A minibinder against a PilT domain protein from Geobacteraceae

The starting design was a helical minibinder of 79 residues that laid its second helix across its target, a PilT domain protein from Geobacteraceae. None of these binders was made or tested; all structures and binding outcomes are predictions.

Target sequence: MVSVDTNLVVRLLVNDDPAQTNKVAALFTAEKIFIAKTVVLETEWILRGVYNLDRNTTNSALRKLLSLEQVIVEDESILFDALDNHLQGVDFADALHLSSSHRAATFATFDAKFKSTAKKLSLKPTVITP

Starting binder sequence: SRARRRLRRLRRRFEALLRLFPRAFGERNIPSIQIEVAAHIVLRAERLADRGDVARARRIGRRHRRQFRRKRRLFRALQ

This is the structural model for those sequences.
């Protein structure tokens, strides 16, 4: 089993360097691949911020990546919950933080838009202003 | 513009190829992800051409036409 960093994942998804992309694809064919939550978080930011992919495309690419047979992802149910909420309009980082916080009674933020969206979608834990 | 129309045609070709790749073998889902991402990058290049950034739009187009041909060859080899 091989854990991969964000640069390998981005190279694979975007395929903008064929030589390196082919090496990464060969690795994904030959090995079980572990992807950490922090790598998924960073990958979403890069796809959105650097490559200007829209929400639906970024969500679909991440969902399909994490669903590959050879891929084992850290906290799978938490990540797919975050992807579901991201598709509904929650920024991915916020969605992942909230999905990782189910042990807490509340989630505190200064972000009024995040609070409003989480309330509209009835997300748990309840998002509050401190 | 002529650049936008060529890019739109390329995007439609990626989208058509993507519909065929769901029939691909399970361990070969990576090409379908790459095709979906490529189609969206070409859509962004269509918007660049609309704003007058034709040089960047054409560079993206050339790169992605090559990628499209590689993916089409892969699909044909899997038939």
């Amino acid at each position: 089993m091989v854990s991969v960093d964000t640069n390998l994942v981005v190279r694979l998804l975007v395929n903008d360097d064929p030589a390196q992309t082919n090496k990464v694809a060969a690795l994904f064919t030959a090995e079980k691949i572990f992807i950490a939550k922090t790598v998924v978080l960073e990958t979403e930011w890069i796809l959105r911020g650097v490559y200007n992919l829209d929400r639906n495309t970024t969500n679909s690419a991440l969902r399909k990546l994490l669903s590959l047979e050879q891929v084992i992802v850290e906290d799978e149910s938490i990540l797919f919950d975050a992807l579901d909420n991201h598709l509904q309009g929650v920024d991915f980082a916020d969605a992942l933080h909230l999905s990782s916080s189910h042990r807490a009674a509340t989630f505190a933020t200064f972000d009024a838009k995040f609070k409003s969206t989480a309330k509209k979608l009835s997300l748990k834990p309840t998002v509050i202003t401190p | 513009s002529r650049a936008r129309r060529r890019l739109r045609r390329l995007r439609r070709r990626f989208e058509a190829l993507l519909r065929l790749f769901p029939r691909a073998f399970g361990e070969r889902n990576i090409p379908s992800i790459q095709i979906e991402v490529a189609a969206h990058i070409v859509l962004r290049a269509e918007r660049l051409a609309d704003r007058g950034d034709v040089a960047r739009a054409r560079r993206i187009g050339r790169r992605h036409r090559r990628q499209f041909r590689r993916k089409r060859r892969l699909f044909r080899a899997l038939q």

Early in that helix, binder Ile30 rested against target Leu12, Phe28 and Leu68, and binder Ile33 against target Ala61, Lys64 and Leu68. Polar contacts followed: binder Gln34 hydrogen-bonded to the backbone of target Leu12, binder Glu36 engaged target Ser60 and Lys64, and binder His40 reached target Asp54 and Thr57. All mutations were in the binder, and each mutant was compared with the parent sequence, the best design up to that point.

The first mutant, p.Ile30Lys with p.Glu36Asp, greatly underperformed in silico. It had no reliable modelled placement, so the cause can only be inferred. Lysine brought charge to a hydrophobic patch, while the shorter aspartate may have fallen short of target Ser60 and Lys64.

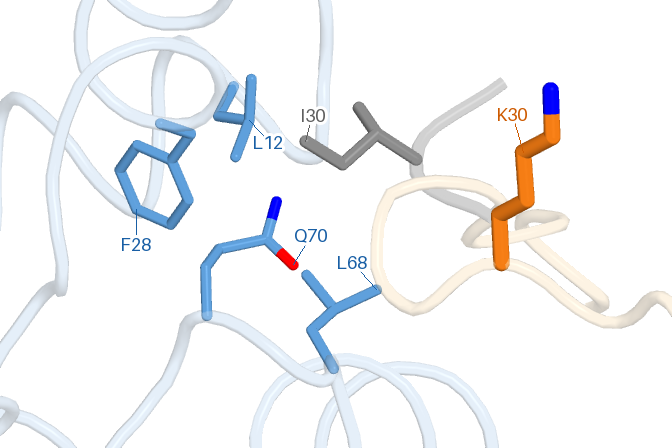
Mutation p.Ile30Lys overlaid on the parent pose near target Leu12, Phe28 and Leu68, with the old side chain gray, the new one orange and target residues blue. The close-ups each come from a single predicted structure, whose polar contacts are dashed; some don't hold up in repeat predictions, and the text doesn't count them.

Combining p.Glu27Gly, p.Asn29Lys and p.Lys71Arg gave a mutant that underperformed severely. Glycine removed a like charge near target Glu69, yet no dependable complex emerged. It may have loosened the binder loop in which Asn29 had leaned on target Leu68.

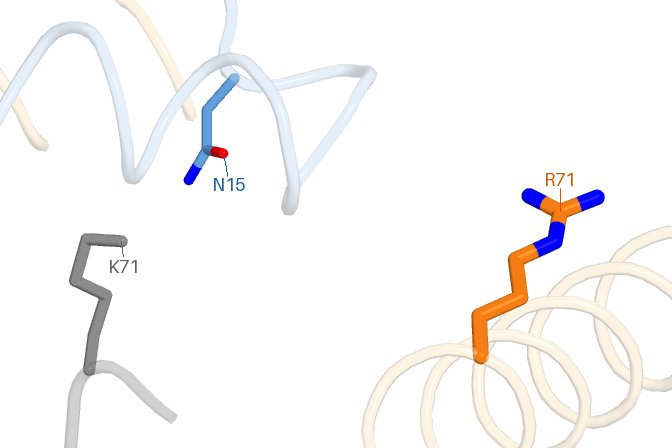
Mutation p.Lys71Arg overlaid on the parent pose beside target Asn15.

With p.Glu27Leu and p.Lys71Asn, the binder underperformed by a wide margin, and its placement was uncertain. The old contacts offered little explanation: binder Glu27 had faced a like charge, and Lys71 had only grazed target Asn15.

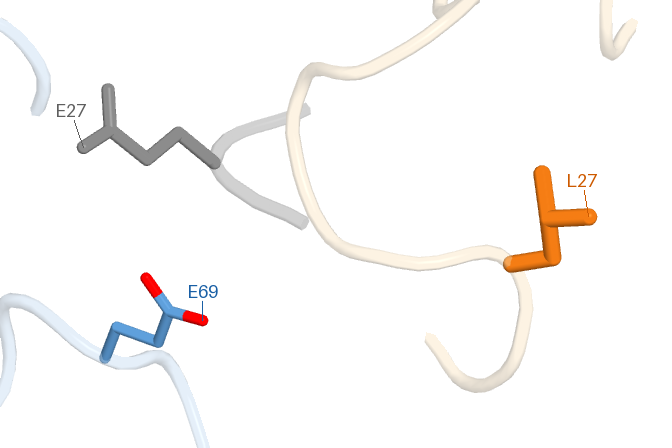
Mutation p.Glu27Leu overlaid on the parent pose beside target Glu69.

The mutant bearing p.Ile33Leu, p.Gln34Val and p.Lys71Gln underperformed heavily, with no convincing docked arrangement. A valine side chain cannot supply glutamine's hydrogen bond to the backbone of target Leu12, and leucine's different branching may have fitted poorly against target Ala61.

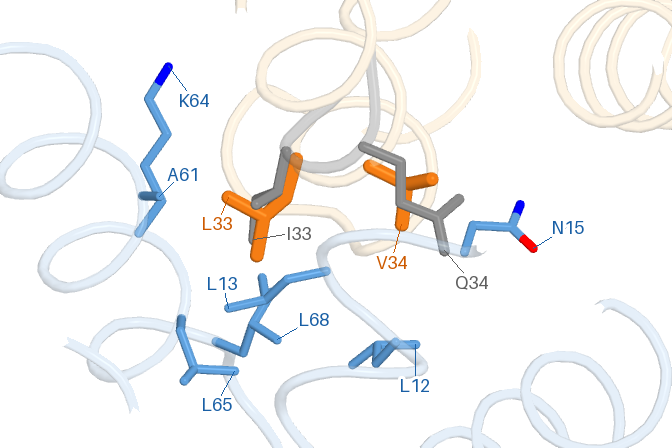
Mutations p.Ile33Leu and p.Gln34Val near target Leu12, Asn15, Ala61 and Lys64.

Together, p.Ile33Leu, p.Gln34Glu and p.His40Ile greatly underperformed, leaving the binding mode unresolved. Isoleucine lacks the polar atoms with which histidine had bonded to target Thr57 and the Asp54 backbone. Glutamate, unlike glutamine, has no side-chain donor to offer the backbone of target Leu12.

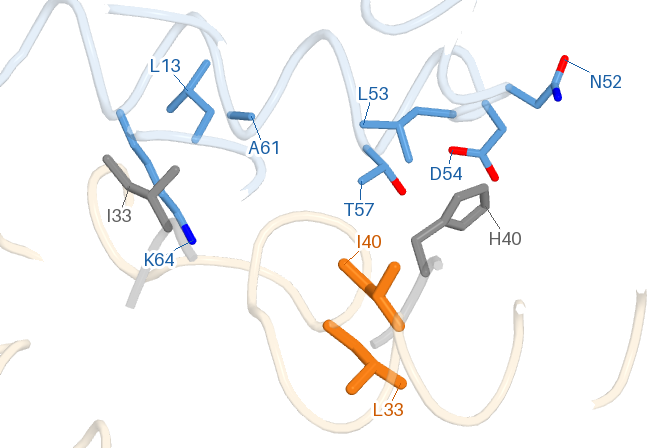
Mutations p.His40Ile and p.Ile33Leu overlaid on the parent pose near target Asp54, Thr57, Ala61 and Lys64.

Pairing p.Glu27Lys with p.Gln34Glu also underperformed sharply in silico, without a trustworthy pose. Any attraction between the lysine and target Glu69 was perhaps outweighed by the cost of placing a carboxylate against the backbone of target Leu12.

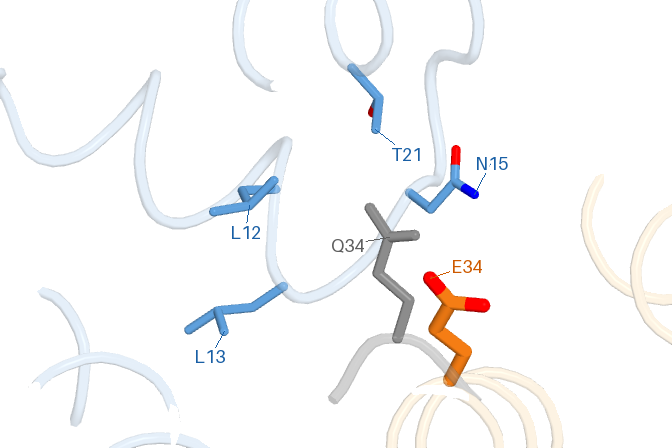
Mutation p.Gln34Glu near target Leu12, Leu13, Asn15 and Thr21.

A mutant carrying p.Gln34Met and p.Glu36Asn underperformed badly and could not be placed with confidence. Methionine kept roughly glutamine's length without its amide, and neutral asparagine could not preserve the salt bridge to target Lys64. Either loss might have been responsible.

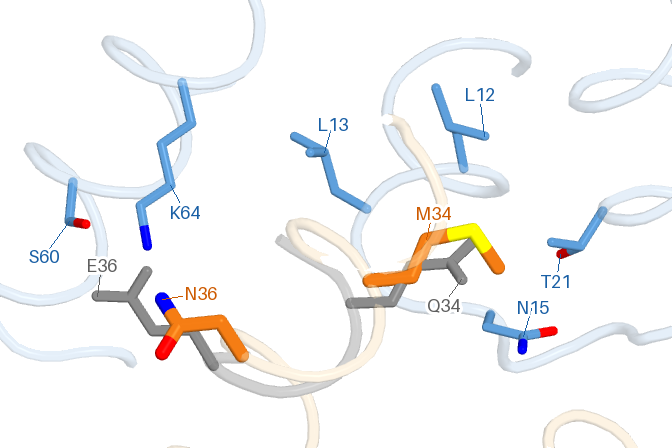
Mutations p.Gln34Met and p.Glu36Asn near target Leu12, Asn15, Ser60 and Lys64.

The exchange of p.Arg70Lys and p.Lys71Arg in the third helix underperformed the parent sequence. Binder residue 70 still brushed target Pro18 but no longer Asn15, while residue 71 stayed at the fringe of target Asn15. With charge conserved, these marginal contacts hardly explained the decline.

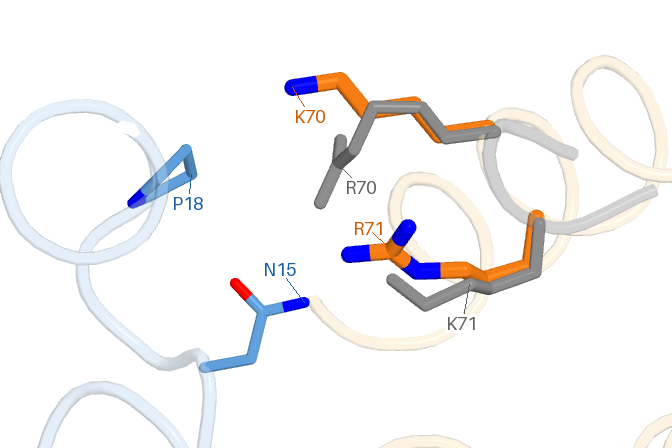
Mutations p.Arg70Lys and p.Lys71Arg beside target Asn15 and Pro18.

The mutant combining p.Arg8Ala and p.His40Asn greatly outperformed in silico and became the parent sequence. Binder Asn40 kept histidine's hydrogen bonds to target Thr57 and the Asp54 backbone, and added one to the Asp54 side chain. A compact amide, able to donate and accept, plausibly suited this polar site. Binder residue 8 made no lasting target contact in either form, although the mutations were not tested separately.

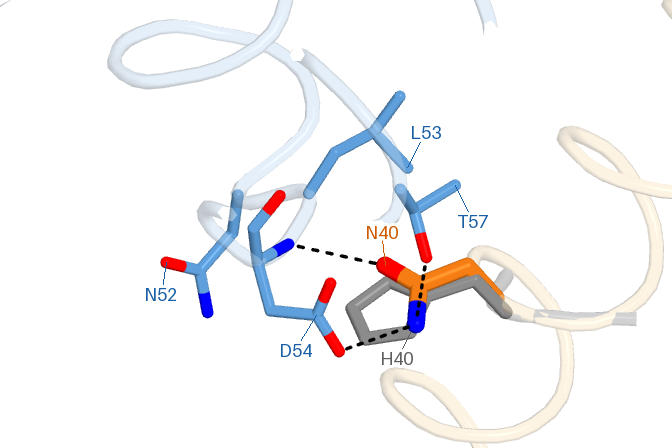
Mutation p.His40Asn among target Asn52, Leu53, Asp54 and Thr57.

On this background, p.Ser32Ile with p.Val37Ile underperformed drastically and yielded no reliable complex. Binder Val37 had nestled against target Leu13, Val14 and Leu53, whereas Ser32 had no regular partner. Added bulk may have disturbed the seating of the helix, but neither mutation could be singled out.

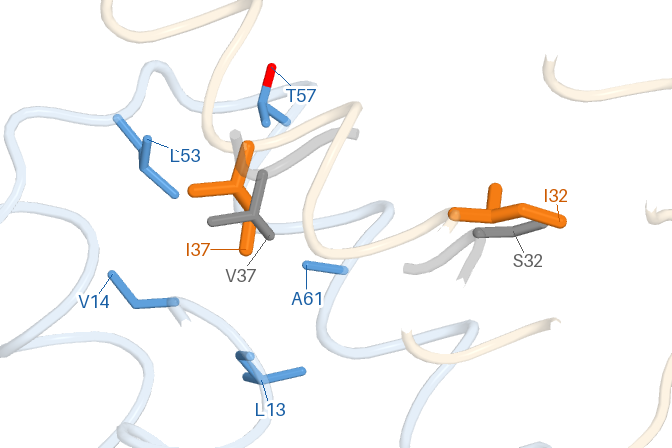
Mutations p.Val37Ile and p.Ser32Ile with target Leu13, Val14 and Leu53.

Introducing p.Glu36Ile, p.Val37Ala and p.Arg63Met made the binder underperform greatly, its position left in doubt. Isoleucine could not reproduce the polar bonds to target Ser60 and Lys64, alanine offered less hydrophobic surface, and methionine removed a positive charge near target Asp16.

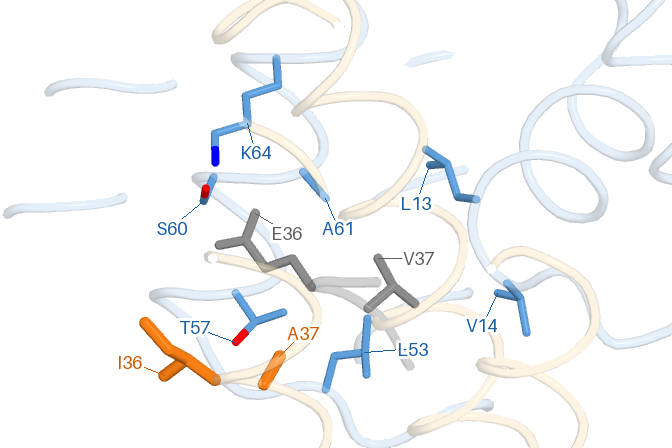
Mutations p.Glu36Ile and p.Val37Ala overlaid on the parent pose near target Leu13, Leu53, Ser60 and Lys64.

With p.Pro22Glu and p.His64Glu, the binder outperformed the parent sequence, and both mutations were kept. Where proline had made no consistent contact, Glu22 in the binder's first helix formed a salt bridge with target Lys64, a likely contributor. Binder Glu27 also settled against that lysine, while Ile30 lost touch with target Leu68. The binder's own residue 64 had no steady partner before or after.

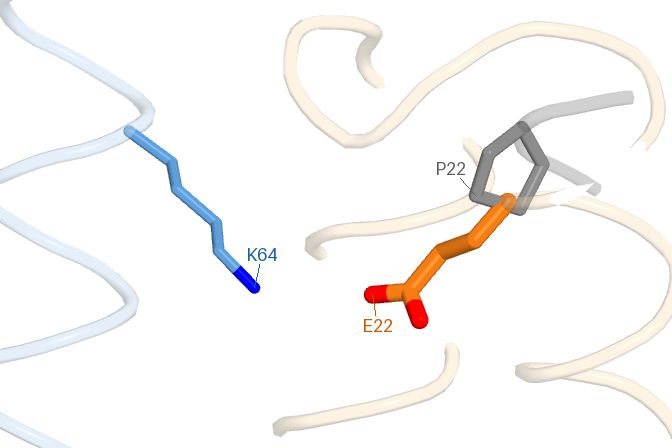
Mutation p.Pro22Glu beside target Lys64.

Next, p.Ile30Gln with p.Ile33Leu underperformed by a large margin, giving no credible pose. Glutamine put a polar amide where isoleucine had covered target Leu12 and Phe28, and leucine reshaped the side chain facing target Ala61, Lys64 and Leu68. Hydrophobic packing probably suffered.

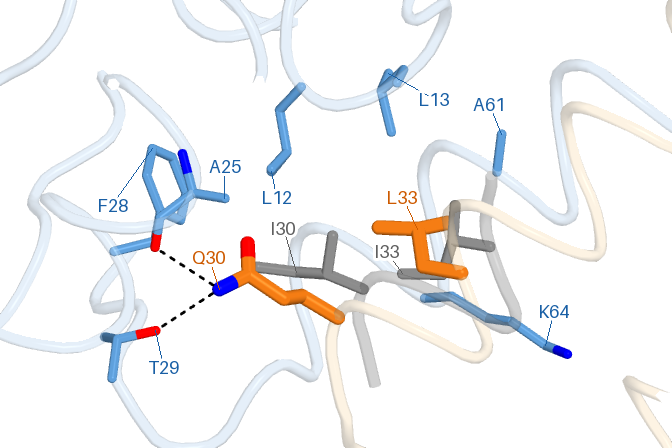
Mutations p.Ile30Gln and p.Ile33Leu near target Leu12, Phe28, Ala61 and Lys64.

The pair p.Glu22Gln and p.Ile30Leu underperformed in silico. Binder Gln22 merely skimmed target Lys64, without the salt bridge, and binder Leu30 kept target Leu12 but traded Phe28 for Leu68. Nearby, binder Val37 gained target Val14, but binder Ile33 and Gln34 slipped from target Leu68 and Asn15, respectively. Lost charge and altered shape could both have mattered.

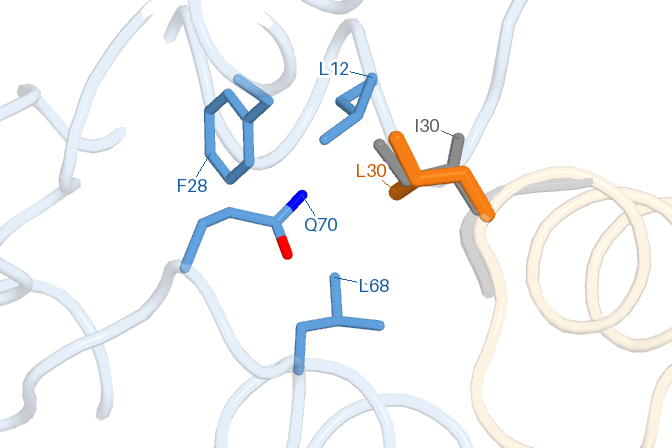
Mutation p.Ile30Leu among target Leu12, Phe28, Leu68 and Gln70.

When p.Glu22Asp accompanied p.Ile33Lys, the mutant underperformed severely and found no dependable placement. The new lysine probably put positive charge into a largely nonpolar contact beside target Lys64, while aspartate shortened the binder's reach toward that same residue.

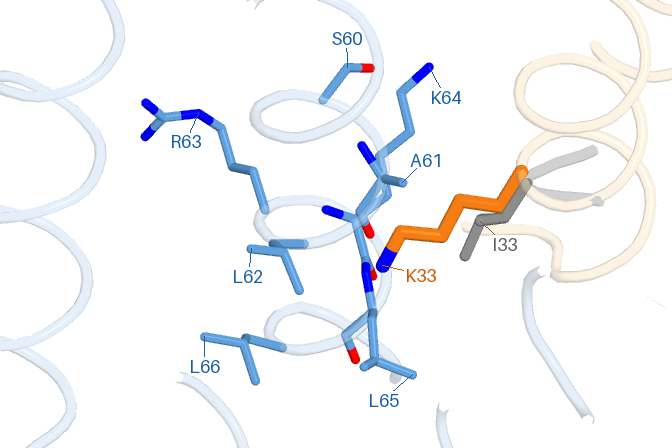
Mutation p.Ile33Lys overlaid on the parent pose near target Ala61, Lys64 and Leu65.

Two reversions, p.Ala8Arg and p.Asn40His, joined p.Arg44Gln in a mutant that underperformed. Binder Gln44 preserved arginine's hydrogen bond to the backbone of target Asn52, but His40 lacked the bond to the side chain of target Asp54. Binder Gln34 also lost target Asn15, and Val37 shifted from target Leu53 to Leu13. The result was consistent with a preference for the smaller asparagine at position 40.

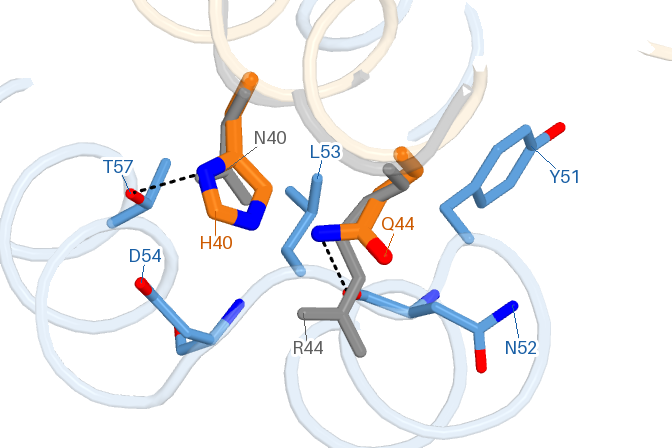
Mutations p.Asn40His and p.Arg44Gln near target Asn52, Leu53, Asp54 and Thr57.

The mutant with p.Ala8Arg and p.Leu20Lys roughly matched the parent sequence and was not adopted. Neither first-helix position held a persistent target contact before or after. This tolerance of arginine suggested that the earlier gain had come mainly from binder Asn40 rather than Ala8.

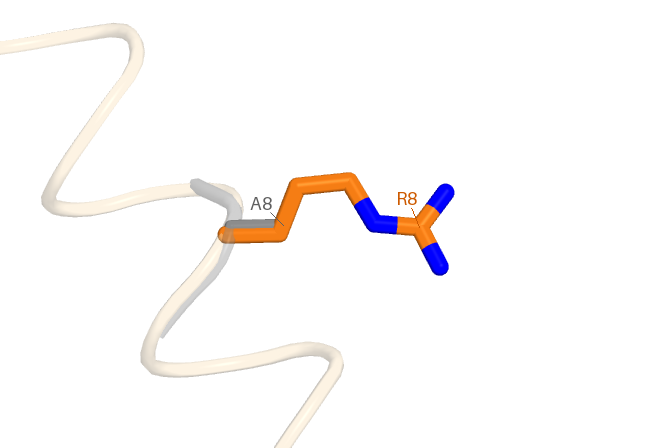
Mutation p.Ala8Arg, with no target residue near enough to be drawn.

Bringing together p.Ile33Asp and p.Asn40Trp caused the binder to underperform greatly, with no well-defined complex. Burying aspartate against target Ala61 and Leu68 would be costly, and tryptophan was probably too bulky to reproduce asparagine's hydrogen bonds to target Asp54 and Thr57.

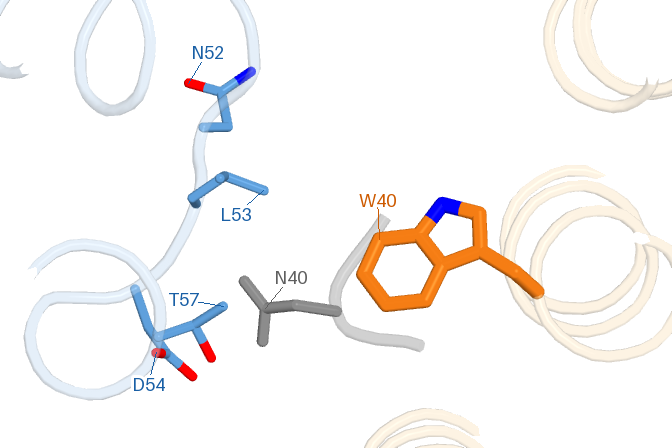
Mutation p.Asn40Trp overlaid on the parent pose near target Leu53, Asp54 and Thr57.

The combination of p.Val37Ile, p.Arg44Asn and p.Gln67Lys outperformed in silico, and all three were retained. Where valine had touched only target Leu53, binder Ile37 also reached target Leu13 and Ala61. Binder Asn44 bonded to the backbone of target Tyr51 as well as Asn52. Binder Lys67 exchanged glutamine's bond to target Asn15 for one to the Val14 backbone and a salt bridge with Asp16. Elsewhere, binder Ile30 regained target Leu68, Ile33 moved from target Leu68 to Leu65, and Asn40 lay against target Asp54 without bonding to its side chain. Credit could not be divided, but Ile37, earlier unsuccessful alongside p.Ser32Ile, was evidently acceptable here.

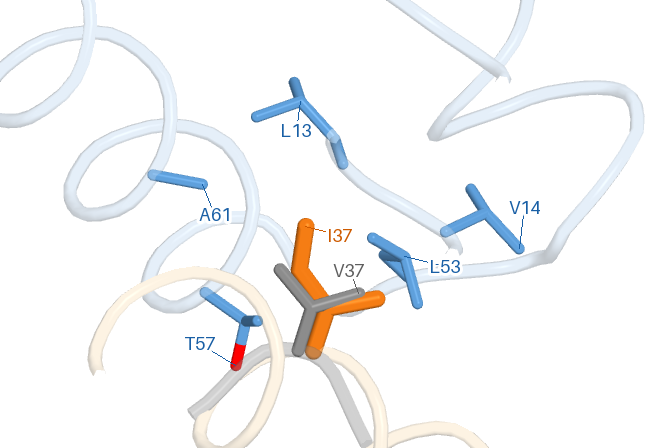
Mutation p.Val37Ile among target Leu13, Val14, Leu53, Thr57 and Ala61.

This mutant was the best design overall. It far outperformed the starting design in silico, with a confidently predicted interface, and carried p.Arg8Ala, p.Pro22Glu, p.Val37Ile, p.His40Asn, p.Arg44Asn, p.His64Glu and p.Gln67Lys.

Final binder sequence: SRARRRLARLRRRFEALLRLFERAFGERNIPSIQIEIAANIVLNAERLADRGDVARARRIGRRERRKFRRKRRLFRALQ

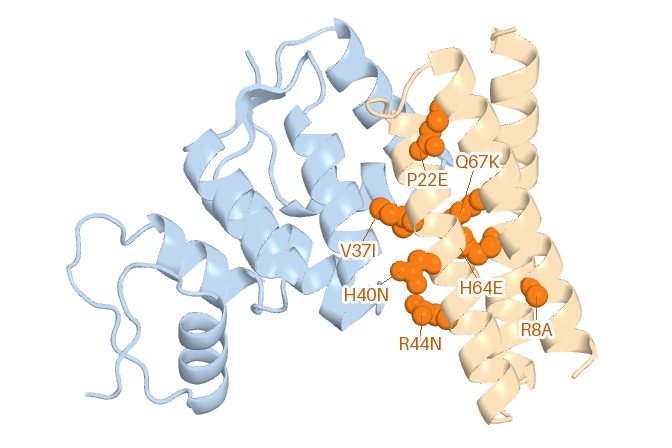
The final complex, with the target pale blue, the binder pale orange and side chains that differ from the start as orange spheres.

Against this target, the predictions favored a second helix that combined hydrophobic packing with well-placed amides. Binder isoleucines at 30, 33 and 37 covered the surface formed by target Leu12, Leu13, Phe28, Leu53, Ala61, Leu65 and Leu68, while binder Gln34, Asn40 and Asn44 hydrogen-bonded to the target backbone. Complementary charges surrounded this core: binder Glu22 and Glu36 for target Lys64, binder Arg47 for target Asp54, and binder Arg63 and Lys67 for target Asp16.

The predictions disfavored mutants with polar or charged residues, or even leucine, at binder positions 30 and 33, those that replaced Gln34 or Glu36, and those with isoleucine or tryptophan at 40. Mutants altering Glu27 or Lys71 also fared poorly, for unclear reasons. Because mutations always came in groups, these preferences were better supported as a pattern than as rules for any single residue.